A nanobody against a Pseudomonas DUF2188 protein

The starting design was a 120-residue nanobody set against a largely beta-stranded surface of a DUF2188 domain-containing protein from Pseudomonas. All structures and changes in binding described here were predicted, and none was measured.

Target: MNVYSILKTSSGWGLYRSGSQRAKLEAQAKEDIVRMSAEILIKETASVRIFSADGSFQELRFKEGKLCS

Starting design: DVQLVESGGGLVQAGGSLGLSCAASGTSFNIIEMGWYRQAPGKQREMVATSARVGGTDYADSAKGRFTISRDNAKNTVYLQMNSLKPEDTAVYYCNYILVDRNGVHHQYWGQGTQVTVSS

Predicted starting complex, target first:
């Protein structure tokens, strides 16, 4: 399973594959990076951790074409 | 100007144990996650274990039951205890910290890596 993080950046928000310093995807708004990430990752088996400024996070999971809970 | 220094790597026989440590210096920002990653030759870097300040501990399936992450927040230090080591665990191990600055921006910092070699 591929692991990703969504982190706040100085110019907006970035999607980072686990182990990478380079963003795979960037957007200005949090809602946009979340939506775009779901579109690009929908066919993967992946976990995405969405970090807040206070260090808490929400996790989204994808399995072969479908968002899971 | 955060610097992360890993230590504790080396050569060990299969079934053996190693303890890794990683200390951070040069920051007063909030450290919200500490973690260990590894990269074997020809492979992508993969998560081994993470410890979030809020949200707890997570392990890769390959590490569950054998590896233990712990941390000392006062020393800004994260540890990885590795037991029952296998040749498949051979890799360069990197620590990673995620920090939050005064503006709420997340920053990732990586160590230079420490080699772990497990012989059969």

Numbering is sequential along each chain rather than by an antibody scheme, and residues belong to the nanobody unless marked as the target's. CDR3 lay along target residues L7 to S10, with H106 pairing backbone to backbone with target K8. I32, I98 and H106 surrounded target F51, E33 formed a salt bridge with target R49, and CDR2 reached target D54, S56 and F57. Framework residues Y37, Q44, R45 and W110 met the target between R17 and Q21. Each step mutated the best design so far, called the parent.

Step 1. G55L added a side chain in CDR2, where the glycine had only grazed target F57. Computed binding went down. The leucine packed on that ring, but Y37 lost its contact with target G19. Glycine may allow a loop shape that leucine strains, and the parent was kept.

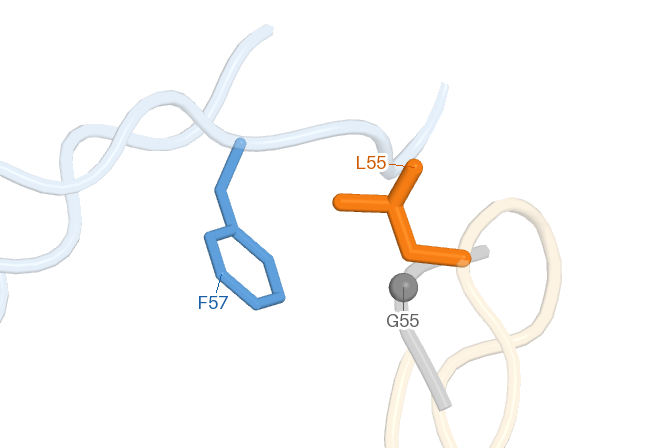
G55L beside target F57, with the old residue in gray, the new in orange and the target in blue. The close-ups each come from a single predicted structure, whose polar contacts are dashed; a bond that most other predictions lack is treated as absent in the text.

Step 2. I98T changed a CDR3 residue that packed on target F51. The mutation was predicted to destabilize the complex severely, and no reliable binding mode emerged. Threonine keeps the beta branch but is shorter and polar, so it probably covered the aromatic ring poorly.

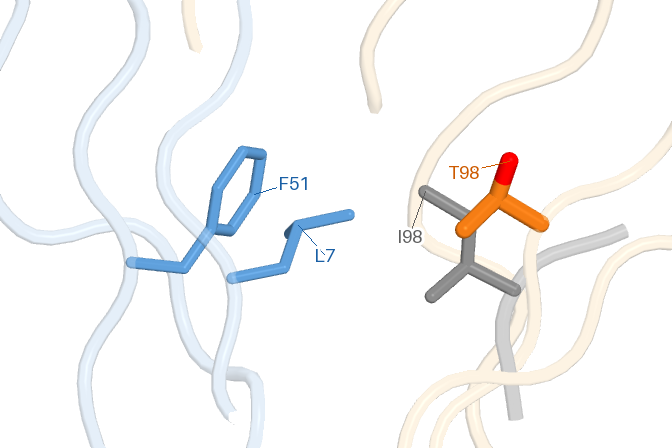
I98T with target L7 and F51.

Step 3. E33Q, G104W and H106D were made together. E33 had paired with target R49, and G104 had brushed target K8 and A53. H106 had packed on target L7, K8 and F51 and hydrogen-bonded to the backbone of target K8 and S52. Computed binding fell sharply, and the nanobody could not be placed with confidence. A carboxylate among those nonpolar groups is a plausible cause, though the mutations were not separated.

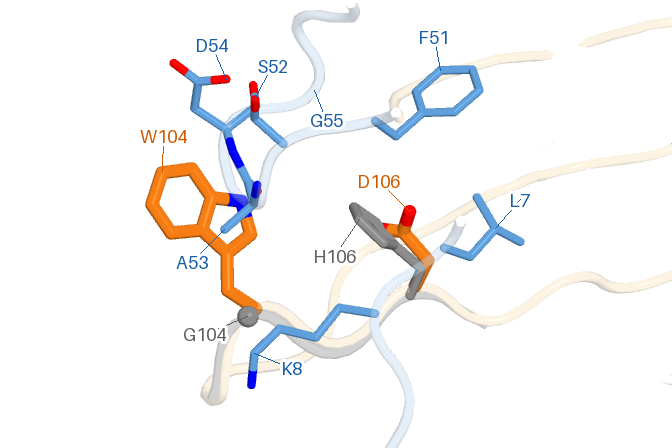
G104W and H106D overlaid on the parent's pose, near target L7, K8, F51 and A53.

Step 4. V54T, G104M and V105S replaced a valine resting on target S56, the lightly engaged glycine, and a valine covering target T9 and S10. The set was expected to reduce affinity greatly. T54 hydrogen-bonded to the backbone of target G55 and S56, M104 packed on target A53, and S105 packed on target T9 and bonded to its backbone. Such bonds may only have replaced bonds to water, at the cost of nonpolar packing.

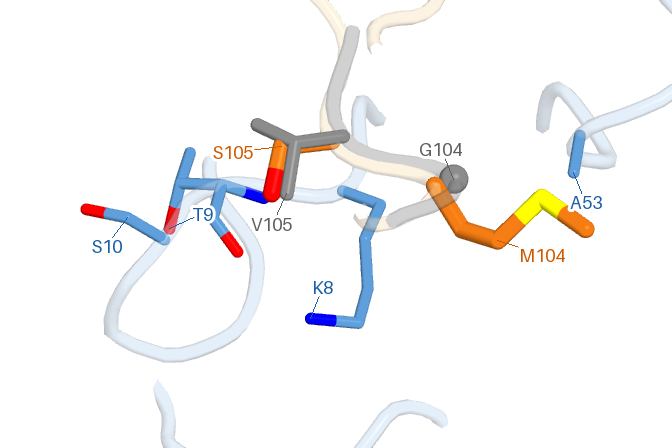
V105S and G104M with target K8, T9, S10 and A53.

Step 5. E33Q, R53K and D58Y altered the salt bridge to target R49, an arginine bonded to the backbone of target D54, and an aspartate with no lasting contact. These were predicted to stabilize the complex, and the variant became the parent. Q33 hydrogen-bonded to target R49 and packed on target F51, Y58 lay against target R49, and K53 made no persistent contact. M47 also reached target V3. No single mutation can be credited, but the salt bridge was evidently dispensable in this combination.

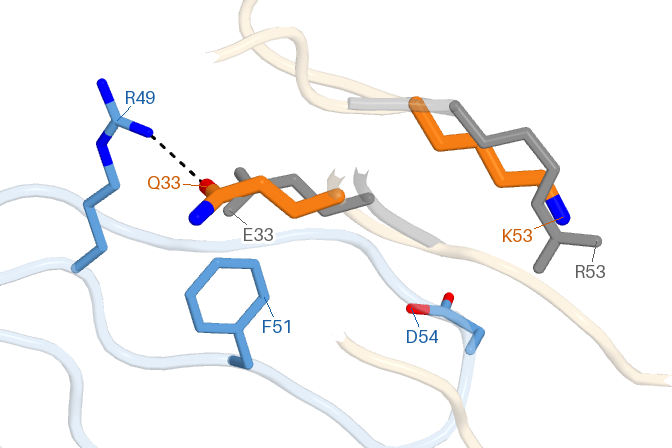
E33Q and R53K with target R49, F51 and D54.

Step 6. A52I, G104L and H106W enlarged an alanine just touching target F57, the glycine near target K8 and A53, and the histidine, which now also packed on target S52. Computed binding dropped steeply, with no dependable pose. The indole may have been too large for the histidine's site, although either of the other mutations could have contributed.

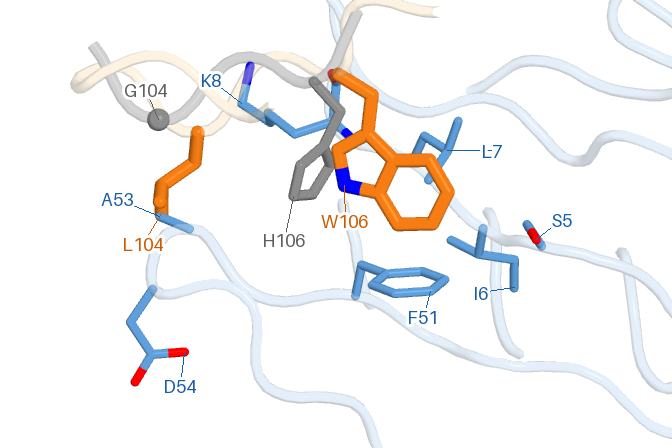
H106W and G104L overlaid on the parent's pose, near target L7, K8, F51 and A53.

Step 7. Q108D shortened and charged a CDR3 side chain that lay on target L7. A large loss of affinity was predicted, and the model found no convincing placement. Aspartate offers little nonpolar surface, and its charge would likely be costly to shield from water beside a leucine.

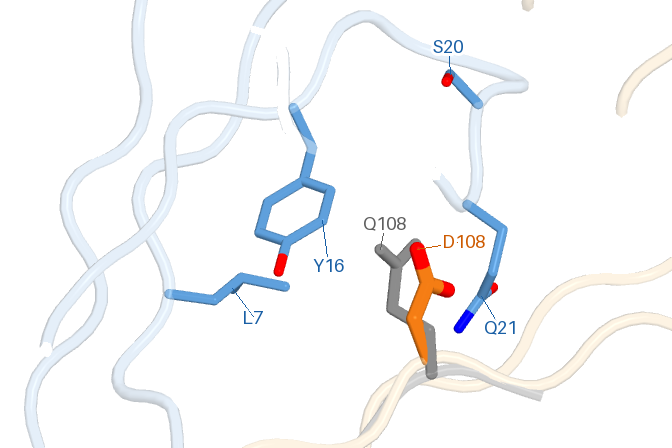
Q108D overlaid on the parent's pose, with target L7, Y16, S20 and Q21.

Step 8. I32L, Q33D and Q108W changed the isoleucine on target F51 and G55, the glutamine on target R49 and F51, and the glutamine on target L7. Together they were expected to reduce affinity. D33 restored a salt bridge to target R49, while W108 packed on target L7, Y16 and Q21 and hydrogen-bonded to the last. However, L32 no longer reached target F51, and H106 lost its hold on target S52. Those central losses may have outweighed the gains.

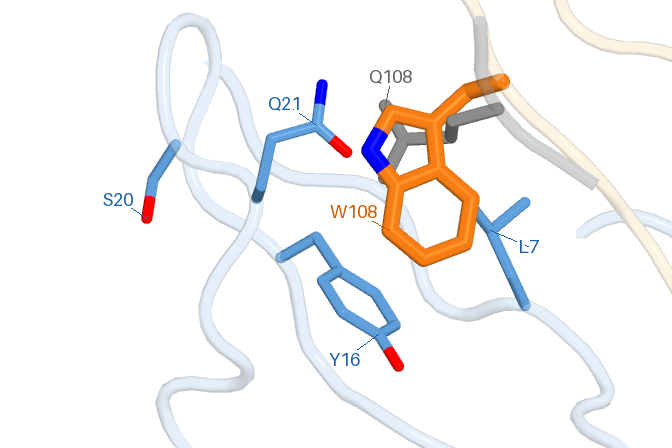
Q108W with target L7, Y16, S20 and Q21.

Step 9. H106G removed the ring that sat among target L7, K8, F51 and S52. Computed binding went down heavily. The backbone pairing with target K8 survived, but the residue's other contacts vanished, the nanobody shifted, and M47 left target V3. Main-chain pairing alone was apparently insufficient to fix the pose.

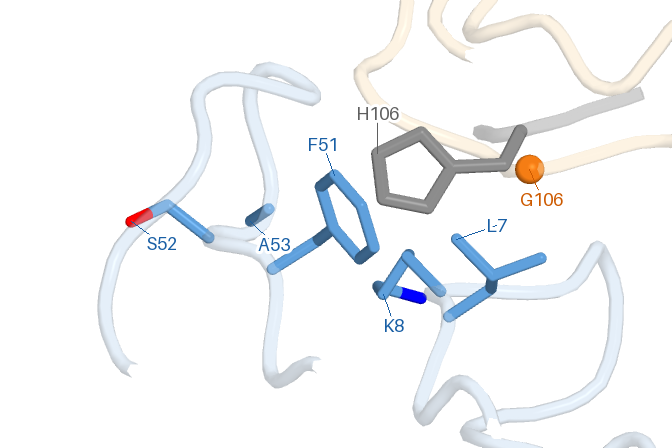
H106G with target L7, K8, F51, S52 and A53.

Step 10. H106Y put a different aromatic ring at the same site between target L7 and F51. It was predicted to destabilize the complex strongly, leaving no trustworthy pose. Taken with the glycine result, this suggests that the site needs imidazole's compact shape and hydrogen-bonding geometry as well as a ring.

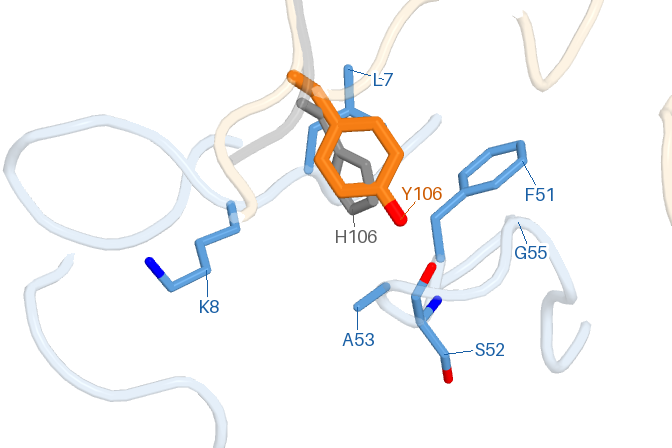
H106Y with target L7, K8, F51 and S52.

Step 11. G104S placed a small polar side chain where glycine skimmed target K8 and A53. Computed binding was essentially unchanged, and the parent stayed. Serine touched the same residues just as lightly, as one might expect at the rim of the interface.

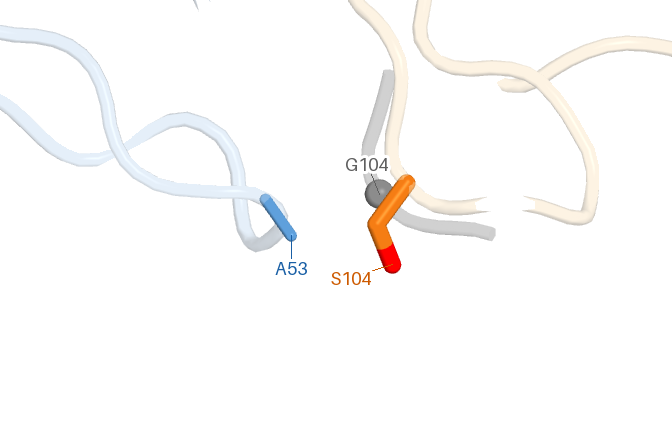
G104S beside target A53.

Step 12. A52Q lengthened the CDR2 residue that scarcely reached target F57. This was expected to enhance affinity substantially, and it was carried forward. Q52 packed on target F57 and hydrogen-bonded to target R49, although M47 lost target V3. Glutamine probably suited the gap because its methylenes could lie on the ring while its amide reached the guanidinium.

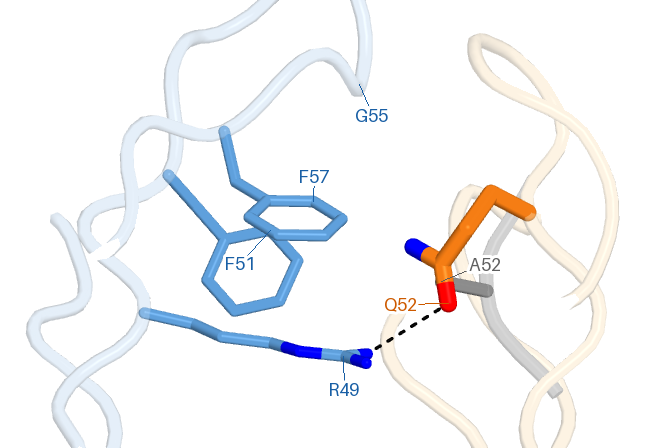
A52Q with target R49, F51, G55 and F57.

Step 13. Y109K replaced a CDR3 tyrosine in marginal contact with target Q21. Predicted affinity declined. The lysine found no steady partner, and nearby Q108 lost its backbone bond to target Q21 while W110 moved from target S18 to Q21. T50 also lost packing on target R49, though Y58 and V105 gained contacts. The tyrosine may have supported the base of CDR3, but the contacts give no clear explanation.

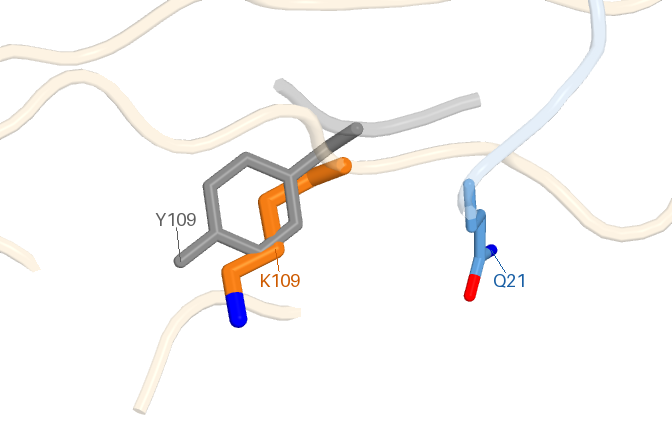
Y109K beside target Q21.

Step 14. G104N returned to the glycine, now only glancing off target K8. The complex was predicted to be about as stable as before, so the glycine was retained. Asparagine packed on target A53, a peripheral contact that seemed to add little.

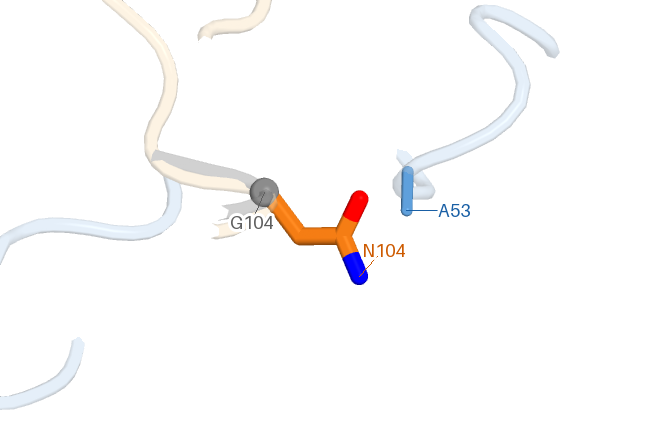
G104N beside target A53.

Step 15. I32Y introduced an aromatic residue where isoleucine packed on target F51 and G55. Computed binding fell markedly. The tyrosine lay on target A53 and G55 and bonded to the backbone of the former, but it had left target F51, and H106 lost its bond to target S52. Leucine at this position had been accompanied by the same losses in step 8, suggesting that isoleucine's shape holds this cluster together.

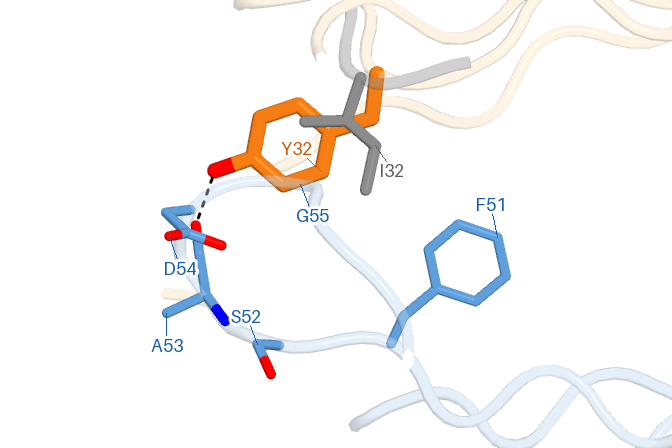
I32Y with target F51, S52, A53, D54 and G55.

Step 16. Q33L, V100S and H106K changed the glutamine on target R49 and F51, a valine barely reaching target A53, and the histidine between target L7 and F51. The trio was predicted to destabilize the complex greatly, and no pose was well supported. Leucine cannot reproduce the amide's hydrogen bond, and lysine likely fitted the histidine's site poorly, but their shares are unknown.

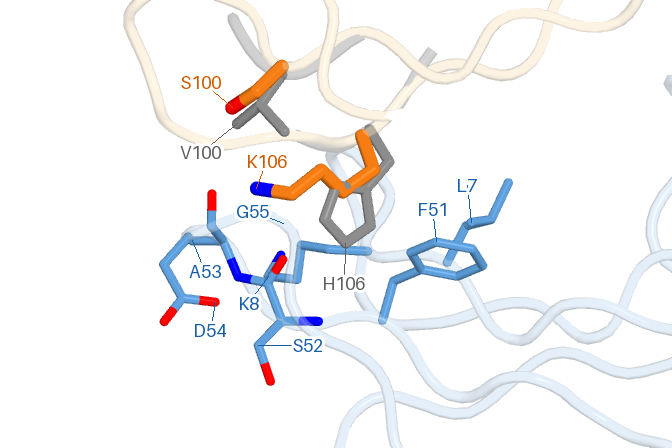
H106K and V100S overlaid on the parent's pose, near target L7, K8, F51 and A53.

Step 17. I98F enlarged the isoleucine, which by now packed on both target L7 and F51. Expected affinity was much lower. Phenylalanine kept both contacts and added target S5, but the nanobody shifted, probably to make room for the ring. With the threonine result, this points to a need for a nonpolar side chain of closely matched size.

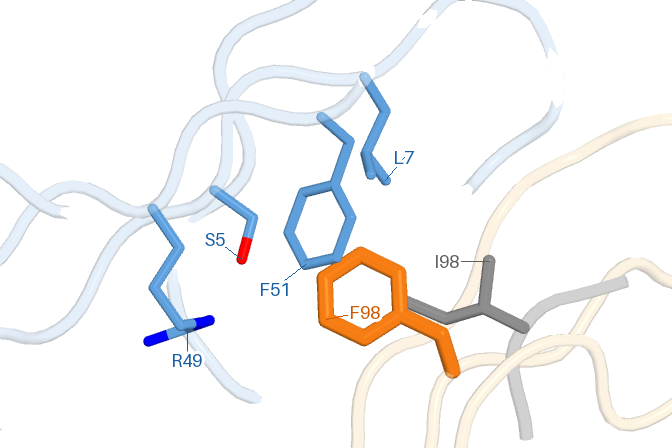
I98F with target S5, L7, R49 and F51.

Step 18. T50Y, Y58L and Y109F replaced a threonine packed and hydrogen-bonded against target R49, a tyrosine now resting on target F57, and the tyrosine near target Q21. Computed binding went far down. Y50 still engaged target R49 in both ways, but L58 only grazed it and F109 had no stable contact. Q33 and Q52 both lost their bonds to target R49, and I98 left target L7. The bulkier residue at 50 may have crowded the polar network, though it was not tested alone.

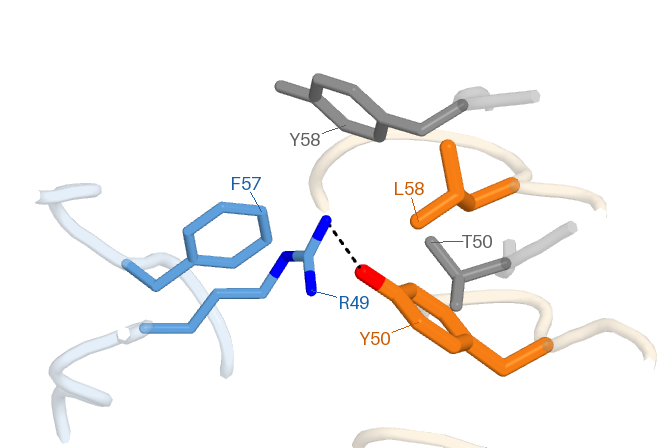
T50Y and Y58L with target R49 and F57.

The best design was the one from step 12, carrying E33Q, A52Q, R53K and D58Y. It was predicted to bind far more strongly than the start, with a confidently modelled interface.

Final design: DVQLVESGGGLVQAGGSLGLSCAASGTSFNIIQMGWYRQAPGKQREMVATSQKVGGTYYADSAKGRFTISRDNAKNTVYLQMNSLKPEDTAVYYCNYILVDRNGVHHQYWGQGTQVTVSS

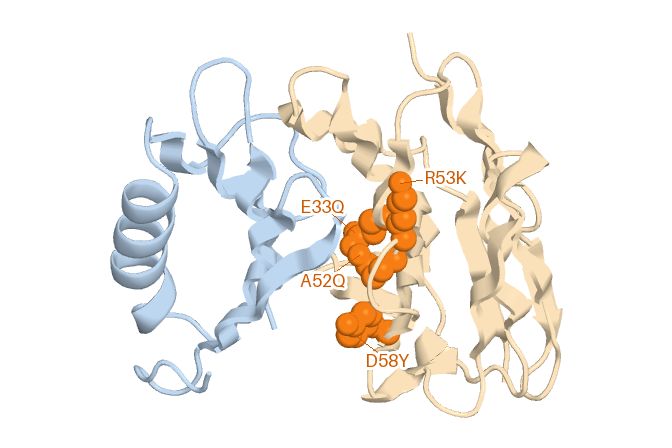
The final complex, with the target in pale blue, the nanobody in pale orange and the side chains that differ from the start as orange spheres.

The predictions favor a binder that covers target L7 and F51 with closely fitted side chains: isoleucine at 32 and 98, and histidine at 106, whose main chain pairs with target K8. Around target R49 they favor neutral hydrogen-bonding groups, supplied by Q33, T50 and Q52, with Q52 and Y58 also resting on target F57. Q108 lies on target L7, and the framework covers target R17 to G19. Position 104 tolerated serine or asparagine without benefit, while G55 and Y109 were best left alone. The predictions argue against replacing H106, resizing I32 or I98, placing aspartate at 108, or gaining peripheral contacts at the expense of those around target F51 and R49.